Designing a minibinder for an armadillo repeat protein

How can a small protein grip a surface that is both greasy and charged? The site here mixes helices rich in isoleucine, valine and leucine with polar side chains and acidic loops. Burying nonpolar surface is generally favorable, while pulling polar groups out of water is costly unless they find new partners.

The target is armadillo repeat-containing protein 7-like isoform X2 from Parasitengona, possibly just one domain of it: MKRTRKVYCEKERFEYLKQLLHEFQVTKNNDAKRQVLANLANFCYDPINYDHMRKLNLISILLDLLSESNADIVEYAIAGLCNLSPDAKNVQIIVEYNGIDKIVNCIDEQKPQITISAITTLIHVINNIEPSFQRHTNKEPGYNISRENKRIKQQI

The starting binder has 63 residues: MKEFFLQFLDVIEKMEGFDEELDEIVFEKFSKFYNHYFDEGNDDYFVESFSDIKEARKEVEKL

Here is the predicted structure of the unmutated complex.
Amino acid sequence: MKRTRKVYCEKERFEYLKQLLHEFQVTKNNDAKRQVLANLANFCYDPINYDHMRKLNLISILLDLLSESNADIVEYAIAGLCNLSPDAKNVQIIVEYNGIDKIVNCIDEQKPQITISAITTLIHVINNIEPSFQRHTNKEPGYNISRENKRIKQQI
Amino acid sequence: MKEFFLQFLDVIEKMEGFDEELDEIVFEKFSKFYNHYFDEGNDDYFVESFSDIKEARKEVEKL
């Protein structure tokens, strides 16, 4: 069994991902920037890379990119977040950086691919959120912005 | 797209338990996305607005 090769490959993988992120941050070529981000988003798919991406602080970078005007950048950023979102540690980071608000803001009827990725990410986030984020009186009267109240208000 | 609309509605239902203000925003975005989709593909299922999530789910189930 070649266990030493696995350890060596993991170090090389981390350095490669670090180099990709650096290239994304310094390149002035817009086509290269989009291509590198797409590659980073694809690497987010394999859970073996989750710890590496956390060490690189990629989640906060992707969340900041959601406000970019370039639709391709936003699409690749939300795809990366979507690929990272099955992991509970990654969900915690997304929530800590106000990611739910930022992801909701991406939902746009004119951009179906971004919207699909955003909704998928939100499903993972909500399913992995710790109960401490829920208001303890959420199910009781006293504060109620329900859909029924919204409906009645709109009809008036 | 039926499964996607059901997932979208599931997010809205869970948002009520988490953040009621965002829940309203997401429901309005669902309505716009639904209406945009049928304006492009199939007017038989077009609904200008949904009164609540129960009505939205009933319409999605018909797809």

Its first two helices face the target. All structures and binding changes here are a computational model's predictions, not observations. Each round mutates the current lead, initially the starting binder, and is compared with it.

Q: In round 1, how is predicted binding affected by E13D/E20S/L22F?

A: Negatively, so the starting binder stays. In helix 2, L22 only grazes target I100 and D101, whereas F22 rests against D101. Shortening E20 to serine removes a faint touch with target N144, and position 13 in helix 1 has no lasting contact either way. The binder shifts, but these contacts do not explain the decline or single out a cause.

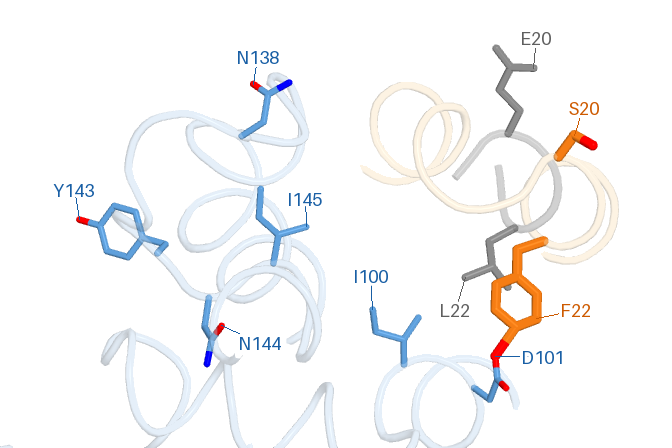
L22F and E20S with target I100, D101 and N144, showing old side chains in gray, new ones in orange and target residues in blue. These views use one predicted model apiece and draw its polar contacts as dashes; a bond that most other predictions lack is treated as absent in the text.

Q: In round 2, is the M15I variant predicted to be a poorer binder than the current lead?

A: No, a roughly equivalent one, and it is not kept. M15 in helix 1 lies against target I126, which the shorter, branched isoleucine only brushes. That close fit seems dispensable here.

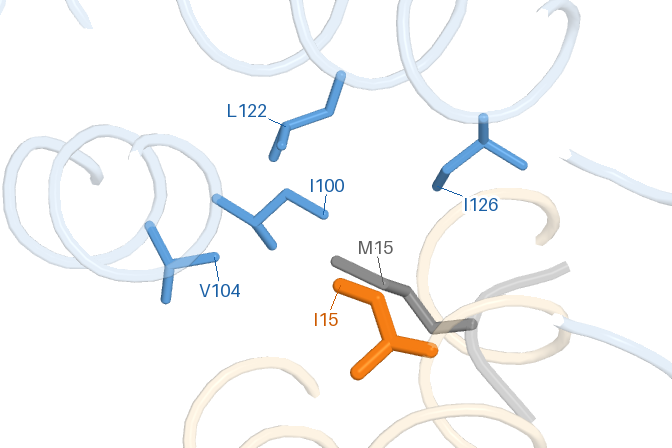
M15I with target I100, L122 and I126.

Q: In round 3, how would V26L change the interaction with the target?

A: It is predicted to strengthen it, and this variant becomes the current lead. Both side chains meet target V104 from helix 2, and the binder resettles. Leucine reaches farther and favors helices more than valine does, so it may cover this nonpolar spot better or steady its own helix.

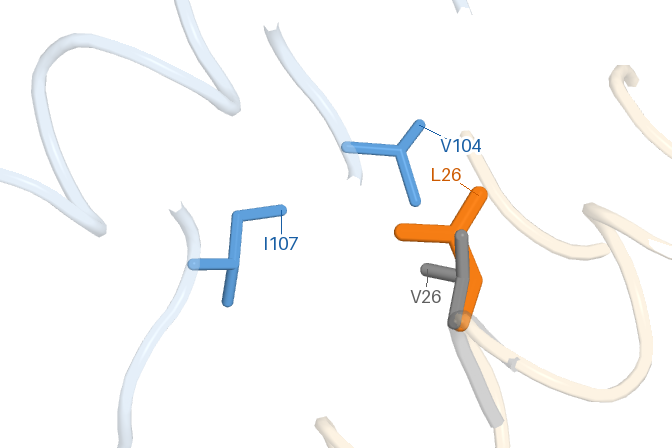
V26L with target V104 and I107, the old binder overlaid on the new pose.

Q: In round 4, what does F8P/M15L/E16Q do to predicted binding?

A: It harms it severely and is discarded. In the lead, F8 covers target I119, M15 sits against target I100 and I126, and E16 has no regular partner. The variant cannot be placed reliably. Proline is a natural suspect, since it removes the ring and a backbone hydrogen bond within helix 1, but this round cannot separate the mutations.

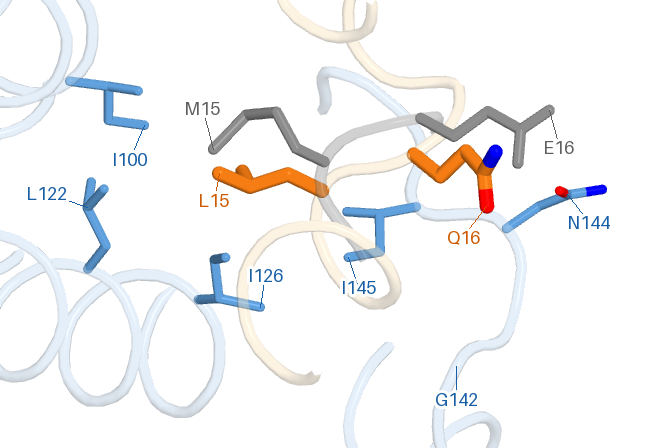
M15L and E16Q with target I100, I126 and N144, the variant overlaid on the earlier pose.

Q: In round 5, is K14R/G17P/D23G expected to bind less well than the current lead?

A: No, better, and all three mutations carry forward. In helix 1, R14 lies on target I126 and hydrogen-bonds to target N127, as lysine did. P17 loses glycine's slight touch with target R147, and position 23 in helix 2 has no stable contact before or after. As the binder shifts, its H36 gains target Q110. Arginine's broad hydrogen-bonding tip may help, or proline and glycine may reshape the turn between the helices, but none can be credited individually.

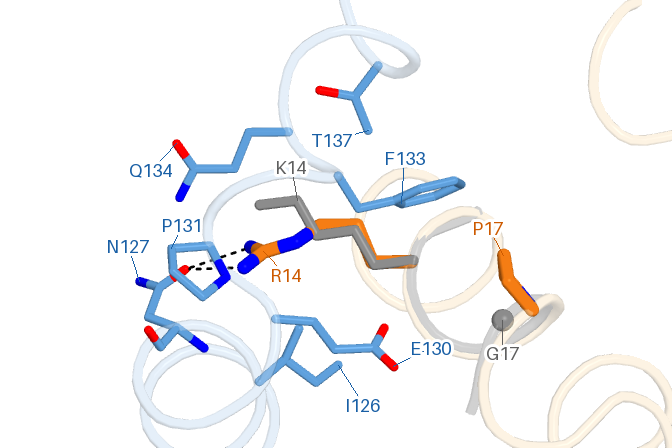
K14R and G17P with target I126, N127 and E130, the old binder overlaid on the new pose.

Q: In round 6, how would Q7E/H36Y/D39G alter the interaction?

A: It would weaken it, by prediction, so the lead stands. E7 keeps glutamine's contact with target I123. In helix 2, Y36 keeps histidine's contacts with target E109 and Q110, and position 39 stays unengaged. Binder F8 gains target I107, while binder K32 leaves target E109. Separating those opposite charges could cost something, as could glycine's flexibility, but the cause is unresolved.

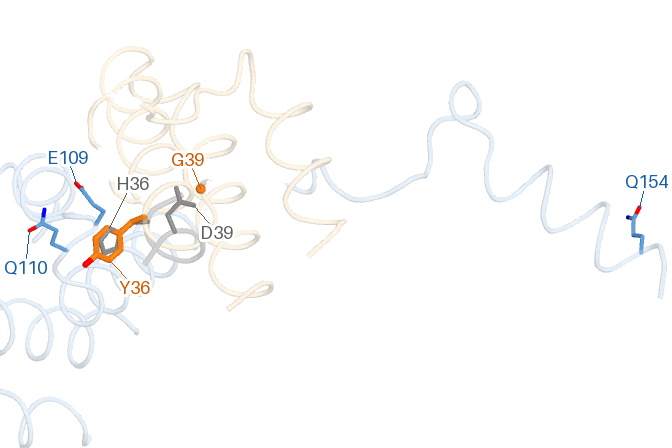
H36Y and D39G with target E109 and Q110.

Q: In round 7, how does predicted binding respond to K29F/D44I/F50E?

A: Very negatively, and the variant is dropped with no dependable pose. K29 in helix 2 lies across target V104 and I107 and hydrogen-bonds to the I107 backbone, a bond that a phenylalanine side chain cannot make. Binder loop residues D44 and F50 have no consistent target contact, though reversing their polarity might also upset the fold.

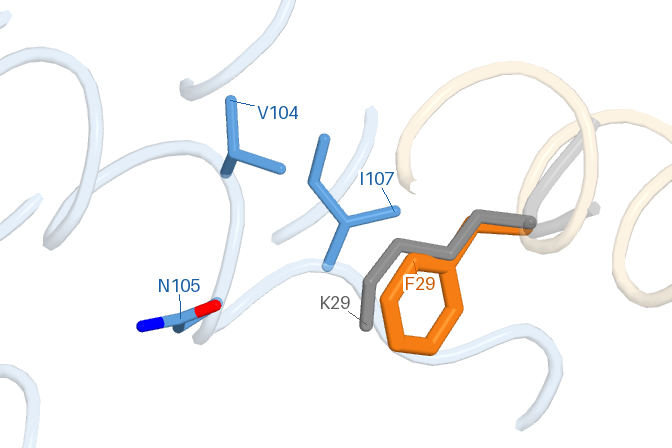
K29F with target V104, N105 and I107, the variant overlaid on the earlier pose.

Q: In round 8, is V11K/R57Y/K62M a poorer binder in the model?

A: Yes, much poorer, and it is not adopted. V11 in helix 1 nestles among target L122, I123 and I126, while R57 and K62 in helix 3 make no lasting target contact. No convincing complex emerges. Burying lysine's charge in that greasy cluster is the likeliest problem, though it is not tested alone.

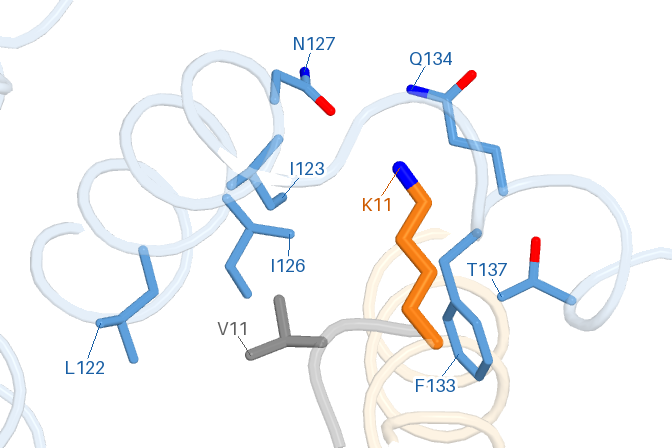
V11K with target L122, I123 and I126, the variant overlaid on the earlier pose.

Q: In round 9, how would Q7E by itself change the interaction?

A: It likely wouldn't, according to the prediction, and Q7 stays. The similarly shaped glutamate still meets target I123, although binder H36 slips off target Q110. Round 6's decline therefore probably involves H36Y, D39G or the combination.

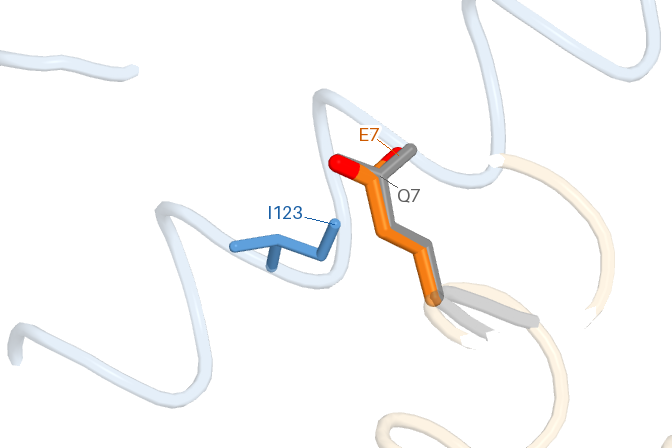
Q7E with target I123, the old binder overlaid on the new pose.

Q: In round 10, how is predicted binding affected by L22I?

A: It isn't, really, and the lead is unchanged. L22 now rests on target V104, whereas I22 meets target D101. Binder I25 moves onto V104, which may compensate by keeping that nonpolar spot covered.

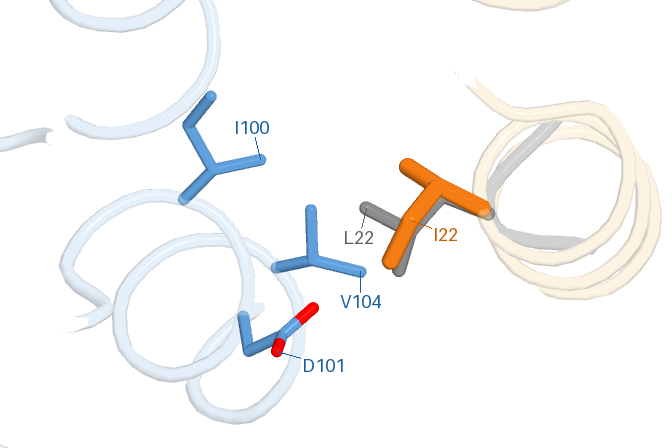
L22I with target I100, D101 and V104, the old binder overlaid on the new pose.

Q: In round 11, is V11H/R14I/E55I predicted to be a poorer binder than the current lead?

A: Yes, by a wide margin, with no trustworthy pose, and it is set aside. Histidine brings a larger, polar ring to where V11 fits among target L122, I123 and I126. Isoleucine cannot reproduce R14's hydrogen bond to target N127, and E55 in helix 3 has no regular target partner. With round 8, this suggests that position 11 prefers a compact nonpolar residue, although the R14 change may contribute.

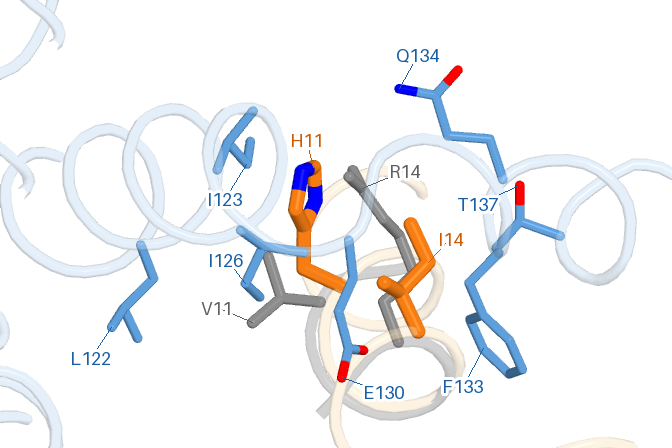
R14I and V11H with target L122, I123 and I126, the variant overlaid on the earlier pose.

Q: In round 12, what would F8L do to the interaction?

A: It would weaken it greatly, the model says, so F8 remains. Leucine still reaches target I119, but the binder moves: its F33 trades target P112 for D108, and its H36 loses target Q110. The broad aromatic ring may set how both helices sit, which would also fit the outcome with F8P in round 4.

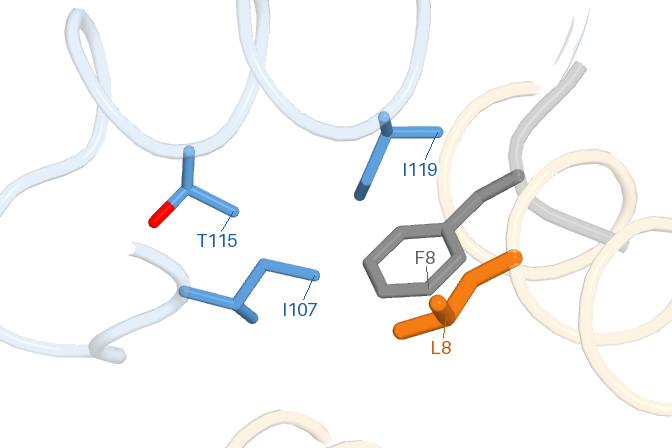
F8L with target I107, T115 and I119.

Q: In round 13, how does M15L alone affect predicted binding?

A: Hardly at all, and M15 is retained. Leucine keeps target I100 but lets go of target I126. As in round 2, another aliphatic side chain serves about as well, which points further toward F8P as the trouble in round 4.

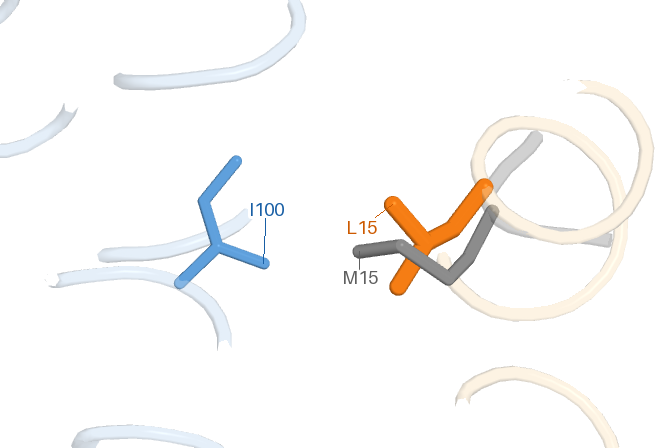
M15L with target I100, the old binder overlaid on the new pose.

Q: In round 14, is F18Y expected to be a poorer binder?

A: No, about equal, so the lead holds. F18, at the end of helix 1, only skims target I100 and E130, while tyrosine settles against target I129 and F133. The extra contact brings no evident gain, perhaps because it lies at the rim of the site.

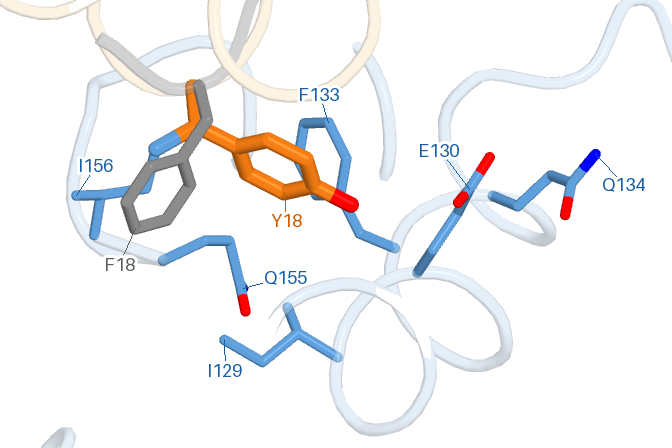
F18Y with target I129, E130 and F133, the old binder overlaid on the new pose.

Q: In round 15, how would K32R change the interaction?

A: Probably very little, going by the prediction, and K32 stays. Both side chains extend from helix 2 to target E109. Each is long and positive, which presumably suits this acidic loop equally well.

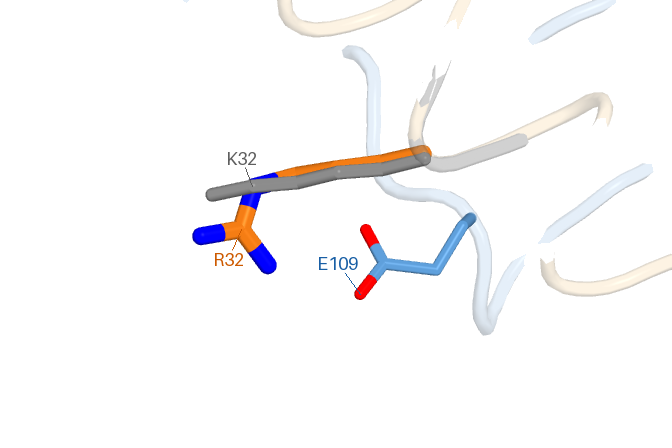
K32R with target E109, the old binder overlaid on the new pose.

Q: In round 16, how is predicted binding affected by K29I?

A: Negatively, and it is not carried forward. Isoleucine still touches target I107 but loses the backbone hydrogen bond and the contact with target V104. Binder F33 gains target I116, and binder H36 bonds to the target E109 backbone. Helix 1, however, loosens: F4, Q7 and V11 lose target T115, I123 and L122, respectively. Lysine's reach and polar tip seem to position the binder, consistent with round 7.

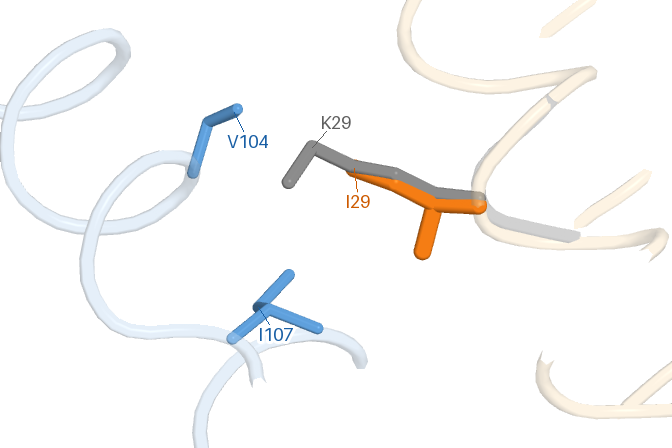
K29I with target V104 and I107, the old binder overlaid on the new pose.

Q: In round 17, is F18H a poorer binder than the current lead in the model?

A: No, a comparable one, and F18 is kept. Histidine exchanges faint touches with target I100 and E130 for equally faint ones with target F133 and I152. Such light contact may explain why ring polarity matters little here.

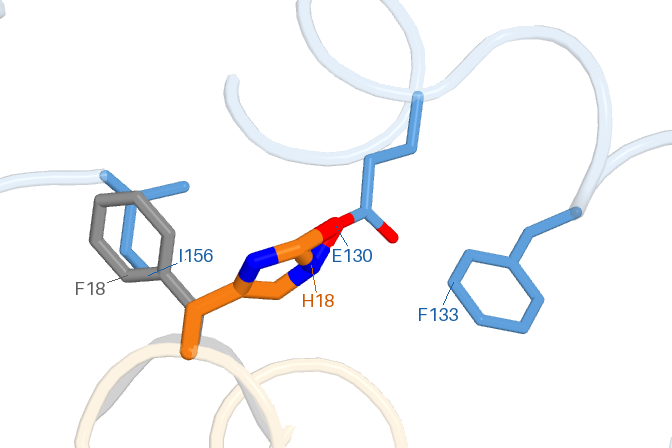
F18H with target E130, F133 and I156, the old binder overlaid on the new pose.

The best design overall is the round 5 variant, K14R/G17P/D23G/V26L relative to the start. It is predicted to bind far better than the starting binder, with a confidently modelled interface.

Its sequence is: MKEFFLQFLDVIERMEPFDEELGEILFEKFSKFYNHYFDEGNDDYFVESFSDIKEARKEVEKL

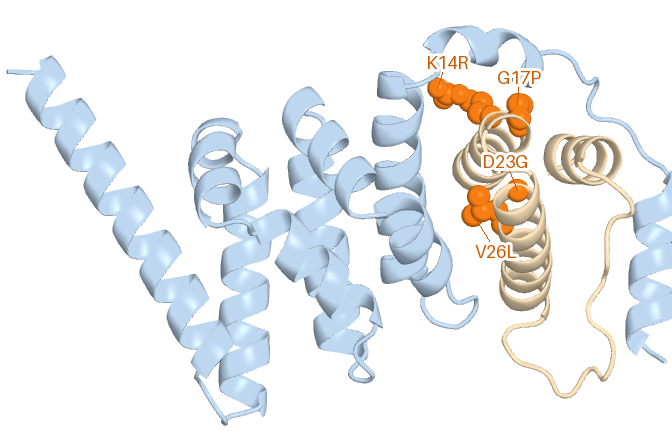
The final complex, with the target in pale blue, the binder in pale orange and the changed side chains as orange spheres.

For this target, the predictions favor a closely fitted nonpolar core bordered by long side chains that can hydrogen-bond. On helix 1, that means phenylalanine at 8 over target I119, and probably a compact hydrophobe at 11 among target L122, I123 and I126. R14 spans target I126 and N127, though its advantage over lysine is not isolated. On helix 2, they favor leucine over valine at 26, against target V104, and lysine at 29, bonded to the target I107 backbone.

Binder F4 covers target T115, I116 and I119, and binder F33 covers target E109, P112 and T115, but neither is varied. Also untested is binder D19, which sits near the like charge of target D101. There is latitude for glutamine or glutamate at 7, aliphatic residues at 15 and 22, different rings at 18, and lysine or arginine at 32. The predictions argue against losing the ring at 8 or making 29 purely nonpolar and, less certainly, against charged or bulky polar residues at 11.